Mutating an antibody Fv against a CBM1 domain-containing protein

The target was a CBM1 domain-containing protein from Glomeromycetes: MASKFLYFLMFLMFVSSVWSACNPNTPCTCPKGLAQGEYCGGQLPGCNRVGSVFECSPQGDTCEFGPRDSCAQCGKLQC

The starting design was this Fv: VH: QVQLVQSGAEVKKPGASVKVSCKASGYTFTEGSINWMRQAPGQGLEWMGWIETRDGTTKYADKFQGRVTFTLDTSISTAYMELSRLRSDDTAVYYCARRGVGFGSPFDYWGQGTLVTVSS VL: DVVMTQSPLSLPVTLGQPASISCRSSQSLLYSNGDNALHWYLQKPGQSPQLLIYKASNRFSGVPDRFSGSGSGTDFTLKISRVEAEDVGVYYCMQTINKTFTFGQGTKLEIK

Here is the predicted structure of the unmutated complex.
């Protein structure tokens, strides 16, 4: 019982940490209608952080995860 | 342990400017943003904008665009709000607050407030 | 701008009785992960606002469990199960769904 409870708590903390680790305090926005998911800054209109990965929300909000080599190299999550 | 300490109360005449400081401690200042709010006597809270503390990028509420400027001095973990061309209806308590990381994050810690009185 | 509407604006309550405050937004505050970008603050007389509930239903550190939040999308509720004298003040809902943020008008809770 205690070990299953501990694993459950650790799983919840991990999921929260992934979302809470990104920085929402950025001017970059996502266009409406873009599928929810991760994008390079270069794929976002007017975004000056072309080498970073962002999560986009359905409302057009962004949350920045940080640098990714493929974003800087080819402007895509995978080159 | 997170603390935001604001500068003291100010009395200004119409047409002047005011600059309020917000000194942060107890966390890494460059992680997050500082948001500015005001509250006129007997009124509700009004968001004025934010400044991102990593690179100084700003967002101003439309109502304040052109009259407010946010700046930073990261060497002393301090944010500033300057409001120009003051008028009597700018009399309010001005607050700074921290916004952390993650989608949909709140303002979790607030400064004590700074009363700015604009009178002739 | 997202408009936040609170009801009631004035809430006289008898000590020890429950209280309920409604907040409605002009657009959805729901993210795809199930989180709502809706927060509740209490401003006690003469004090700065303090965070009570974040993301609709999470109590902030040090907030008593008599405070609870519920709702999703556009309709949210703050409940106090048994009002105490220290709960007097003005309650605000606030949204952070995108890059511009707005508060409700406030609900003044008083002991009658």

Every complex described here was modeled, and every outcome was predicted from those models rather than measured. Binder residues are marked HC (heavy chain) or LC (light chain) and numbered sequentially along each chain; unmarked residues belong to the target.

At the start, CDR-H3 reached two stretches of the target. HC Gly102 made backbone hydrogen bonds with Ser20 and Cys22 in a loop, while HC Phe103 lay against strand residues including Glu55, Ser57 and Thr62. LC Lys99 also linked these regions, hydrogen-bonding to both and forming a salt bridge with Asp61. In CDR-H2, HC Asp55 paired with Arg49, and HC Arg54 paired with Glu64 but sat near the like charge of Arg49.

1. HC E52N, HC R54Y and LC I97L left predicted affinity about the same. HC Asn52 hydrogen-bonded to the Asn25 backbone, where glutamate had only rested against that residue. HC Tyr54 met Trp19, shedding both the repulsion from Arg49 and the salt bridge to Glu64, while LC Leu97 loosened contact with Gln59. Gains and losses may have canceled, and the starting design remained the baseline.

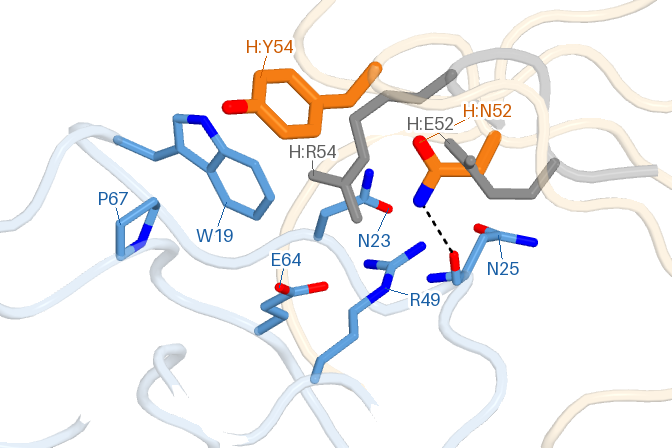
HC E52N and R54Y near Trp19, Asn25, Arg49 and Glu64, with old side chains gray, new ones orange and target residues blue. Throughout, dashed lines are the polar contacts of just the one model drawn; some don't hold up in repeat predictions, and the text doesn't count them.

2. HC R54Y, HC V101T and LC N36S ranked far worse. HC Val101 had touched Ala21, and LC Asn36 had made no steady contact. The mutant could not be placed reliably on the target, so contacts did not explain the drop.

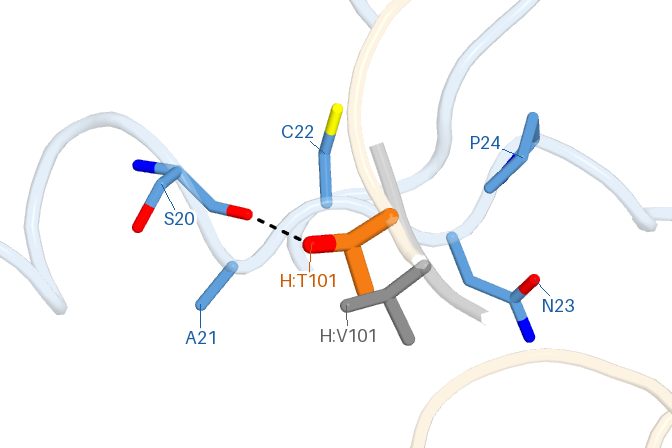
HC V101T beside Ser20, Ala21 and Cys22.

3. HC E52N, LC Y31L and LC N98S were predicted to boost binding and became the baseline. HC Asn52 again bonded to the Asn25 backbone, and the HC Gly32 backbone gained a bond to Asn23. The LC mutations gave up hydrogen bonds to Asp61 and Gln59. Asparagine can donate a hydrogen bond where charged glutamate cannot, a plausible advantage, though its effect was not isolated.

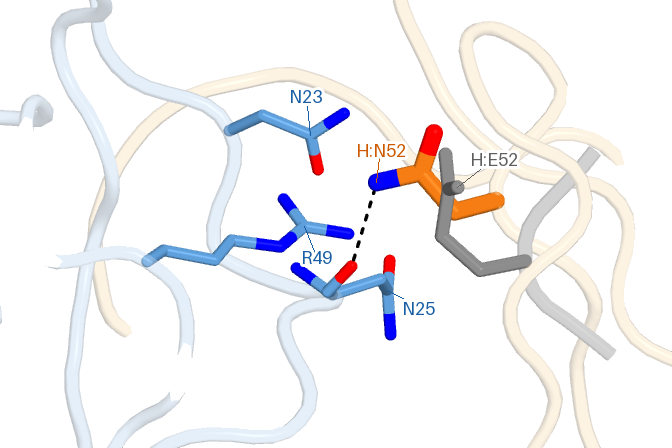
HC E52N with Asn23, Asn25 and Arg49.

4. With HC T53L, R54K and V101T, predicted affinity was lower. HC Thr101 added a bond to the Ser20 backbone, while HC positions 53 and 54 made little or no contact before or after. Elsewhere, LC Lys99 lost its Asp61 salt bridge and Pro24 bond, which may have outweighed the gain.

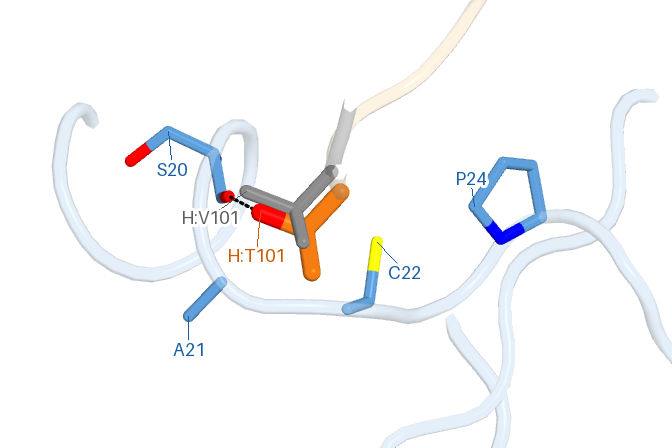
HC V101T alongside Ser20, Ala21, Cys22 and Pro24.

5. The mutant carrying HC R54Y and T57S was inferior by the score. HC Arg54 had only grazed Trp19, and HC Thr57 had brushed Pro27 and Arg49. No dependable pose emerged, leaving the cause unclear.

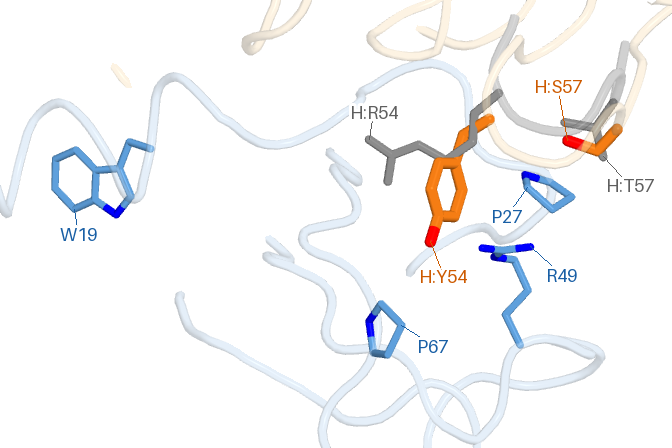
HC R54Y and T57S near Trp19, Pro27, Arg49 and Pro67.

6. HC R54Y with LC T96S ranked better, and both were carried forward. Where arginine had skimmed Trp19, HC Tyr54 nestled against Trp19, Arg49 and Pro67, surroundings that suit an uncharged aromatic ring. HC Arg99 also gained a bond to Asn25. LC position 96 made no steady contact in either form. Given its earlier results, any benefit of the tyrosine apparently depended on the accompanying residues.

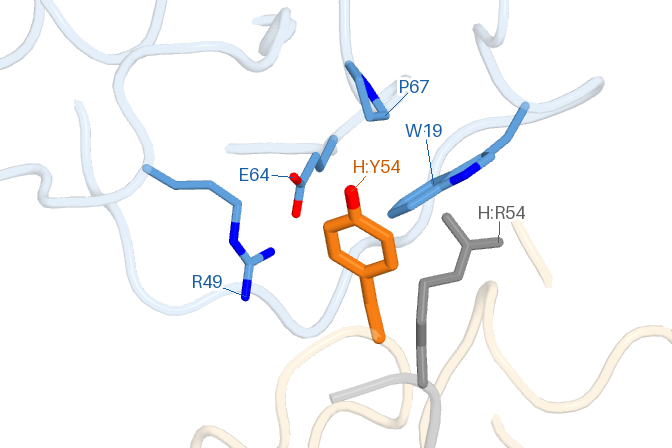
HC R54Y among Trp19, Arg49, Glu64 and Pro67.

7. HC E31V and N52H were predicted to diminish binding sharply. HC Val31 lost the glutamate's contact with Trp19, and HC His52 bonded to Asn23 instead of the Asn25 backbone. HC Tyr54 also came away from Trp19 and Arg49, suggesting that the disturbance spread across this patch.

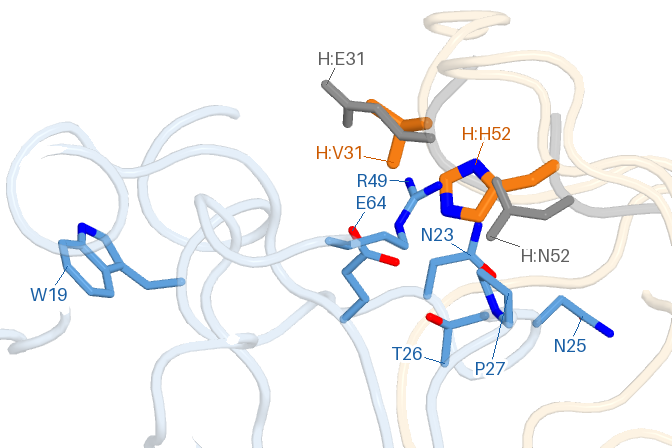
HC N52H and E31V with Trp19, Asn23 and Asn25.

8. Predicted affinity was higher with HC V101T, LC N36S and LC I97L, which all joined the baseline. The contacts offered no clear reason: HC Thr101 rested on Ala21 as valine had, LC Ser36 made no steady contact, and LC Leu97 still only brushed Asp61. The mutations of mutant 2 were now all present, showing how differently a set can fare in another background.

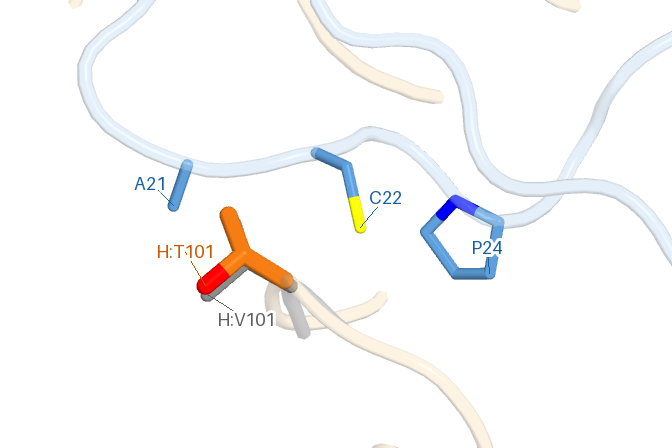
HC V101T next to Ala21, Cys22 and Pro24.

9. Combining HC W50S, Y54S and R99E gave a mutant that ranked much worse. Its placement was uncertain. Serines removed the HC Trp50 ring from Asn25 and Thr26 and the HC Tyr54 ring from the Trp19 patch, while glutamate reversed the charge of a residue that had contacted Pro24 and Asn25. Any of these losses could have mattered.

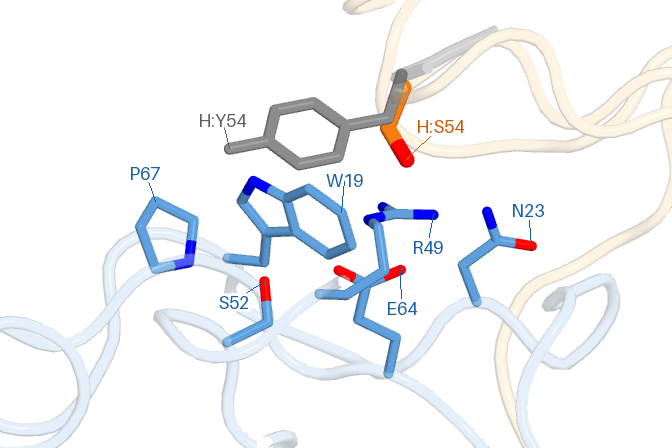
HC Y54S, laid onto the baseline pose, near Trp19, Arg49 and Pro67.

10. HC D55E, G102V and F103Y gave far lower predicted affinity, without a trustworthy pose. In the baseline, HC Asp55 paired with Arg49, HC Gly102 bonded to the Cys22 backbone, and HC Phe103 covered the strands. Valine may have obstructed the close backbone approach, although the longer acid or the added hydroxyl could also have fitted poorly.

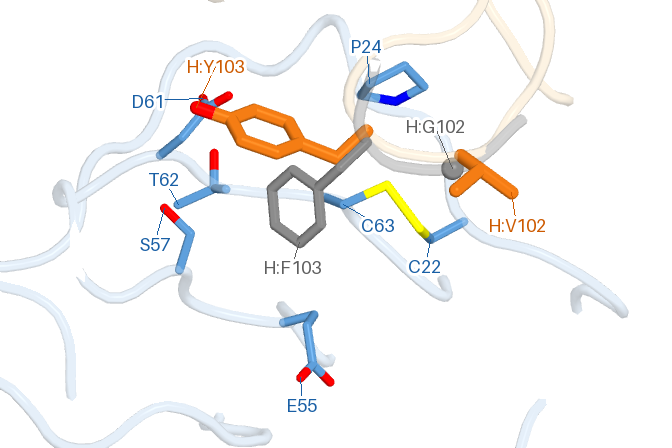
HC F103Y and G102V, overlaid on the baseline pose, with Cys22, Glu55, Ser57 and Thr62.

11. HC E31I, HC D55Y and LC L97R were markedly inferior by the score. HC Tyr55 hydrogen-bonded to Arg49 and Glu64, and LC Arg97 formed a salt bridge with Asp61. However, the pose shifted, the Arg49 salt bridge disappeared, and HC positions 31 and 54 both lost Trp19. The new polar contacts seemingly could not replace the old arrangement.

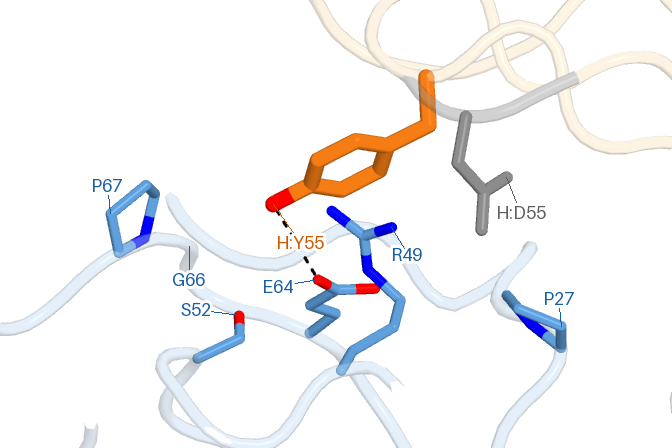
HC D55Y beside Arg49, Glu64 and Pro67.

12. HC N52Q, HC T101F and LC K99V were predicted to diminish binding greatly. HC Gln52 kept the Asn25 bond and added others to Arg49 and Glu64, and HC Phe101 reached Cys22. LC Val99, short and nonpolar, lost the lysine's Asp61 salt bridge and its bonds to Pro24, Thr26 and Thr62, probably a major cost.

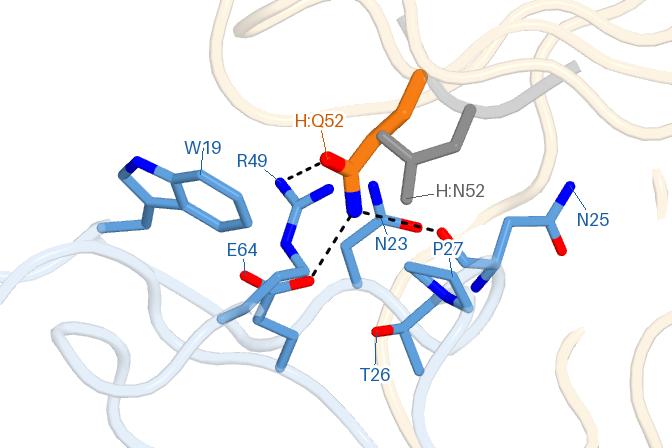
HC N52Q with Asn25, Arg49 and Glu64.

13. For HC Y54R with LC K99N, predicted affinity was much lower. The restored HC Arg54 regained Glu64 but faced Arg49 again and lacked the ring's packing. LC Asn99 only skimmed the loop from Pro24 to Thr26. Two separate anchors thus appeared to weaken together.

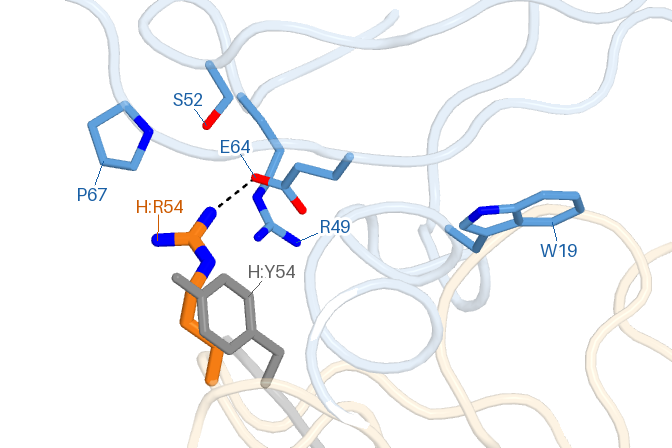
HC Y54R amid Trp19, Arg49, Glu64 and Pro67.

14. HC E31R, HC T57S and LC K99N ranked worse. HC Ser57 preserved contact with Pro27, but HC Arg31 lost the glutamate's hydrogen bond and packing with Trp19. LC Asn99 bonded only to the Thr26 backbone, suggesting that a short neutral amide could do just part of the lysine's job.

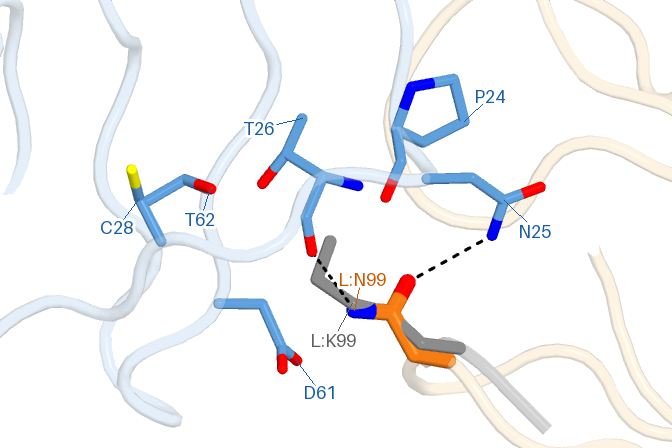
LC K99N near Pro24, Thr26, Asp61 and Thr62.

15. HC W50L and N52Q were far inferior by the score, and the complex could not be modeled with confidence. Glutamine had preserved the Asn25 bond in mutant 12, so losing the broad tryptophan surface against Asn25 and Thr26 was a plausible cause. Still, both mutants with HC Gln52 fared badly, so it may have contributed.

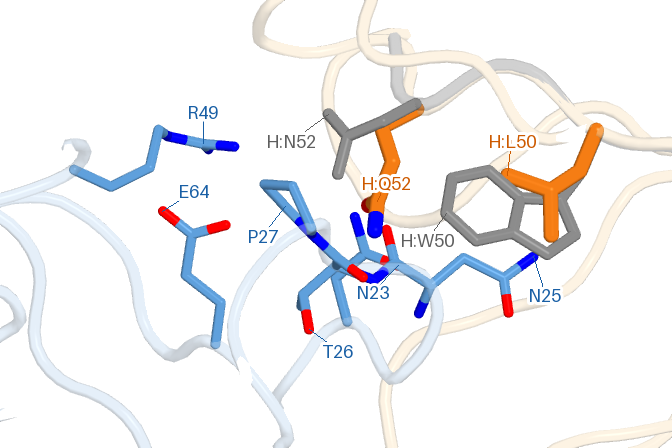
HC N52Q and W50L, superimposed on the baseline pose, by Asn25, Thr26 and Pro27.

16. With HC G102T, HC F103W and LC S98T, predicted affinity was far lower. HC Thr102 lost the backbone bond to Cys22, and LC Thr98 touched Asp61 without the serine's hydrogen bond. HC Trp103 kept most strand contacts, but the pose shifted. As in mutant 10, added bulk in CDR-H3 may have been hard to accommodate.

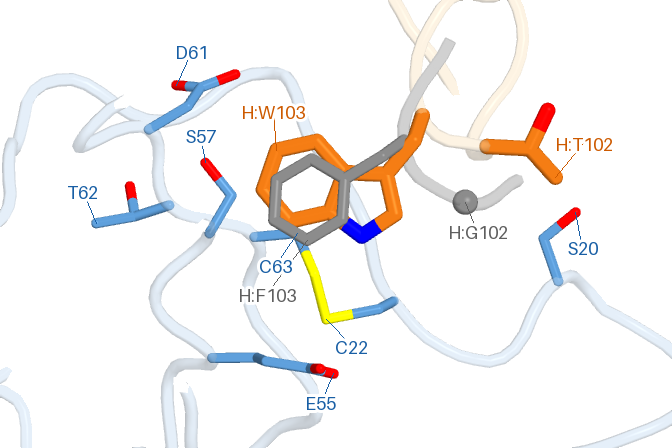
HC F103W and G102T with Cys22, Ser57, Asp61 and Cys63.

17. HC E31K and LC K99Q ranked far worse. HC Lys31 made no steady contact where glutamate had held Trp19, and HC Tyr54 lost Trp19 and Arg49. LC Gln99 bonded to the Thr26 backbone but had no charge to pair with Asp61. Both sites probably contributed.

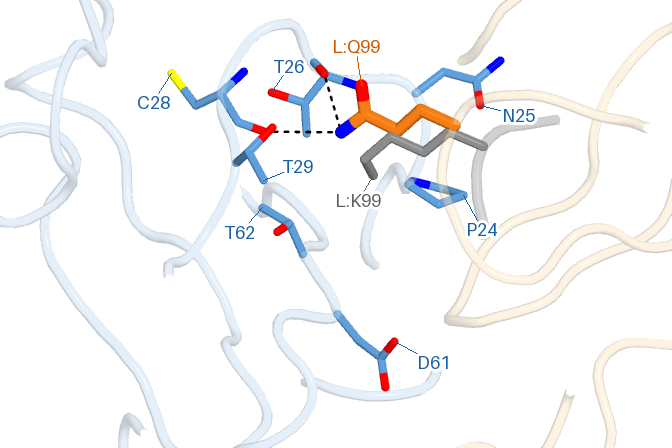
LC K99Q beside Pro24, Thr26, Asp61 and Thr62.

The best design overall was mutant 8: VH: QVQLVQSGAEVKKPGASVKVSCKASGYTFTEGSINWMRQAPGQGLEWMGWINTYDGTTKYADKFQGRVTFTLDTSISTAYMELSRLRSDDTAVYYCARRGTGFGSPFDYWGQGTLVTVSS VL: DVVMTQSPLSLPVTLGQPASISCRSSQSLLLSNGDSALHWYLQKPGQSPQLLIYKASNRFSGVPDRFSGSGSGTDFTLKISRVEAEDVGVYYCMQSLSKTFTFGQGTKLEIK

It carried HC E52N, R54Y and V101T with LC Y31L, N36S, T96S, I97L and N98S. It ranked far better than the start, and its interface was predicted with moderate confidence.

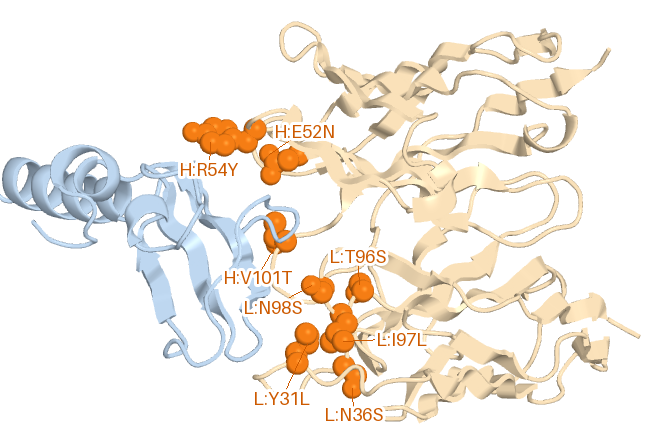
The whole final complex, with the target pale blue, the binder pale orange and side chains that differ from the start as orange spheres.

Along the target's loop, the predictions favored a close fit and well-placed hydrogen bond donors: HC Gly102 against the Cys22 backbone, the short amide of HC Asn52 at Asn25, and HC Trp50 and HC Arg99 alongside. Around Trp19 and Arg49, they favored an aromatic HC Tyr54 supported by the acids HC Glu31 and HC Asp55. On the strands, they favored the plain ring of HC Phe103, a small hydroxyl at LC Ser98, and the long, positive LC Lys99 linking Asp61 to the loop.

They disfavored every mutant that neutralized LC Lys99, replaced HC Glu31 or HC Asp55, shrank HC Trp50, or enlarged HC Asn52, HC Gly102 or HC Phe103, even when new contacts appeared. Because mutations always came in groups, these preferences for individual positions remain inferences.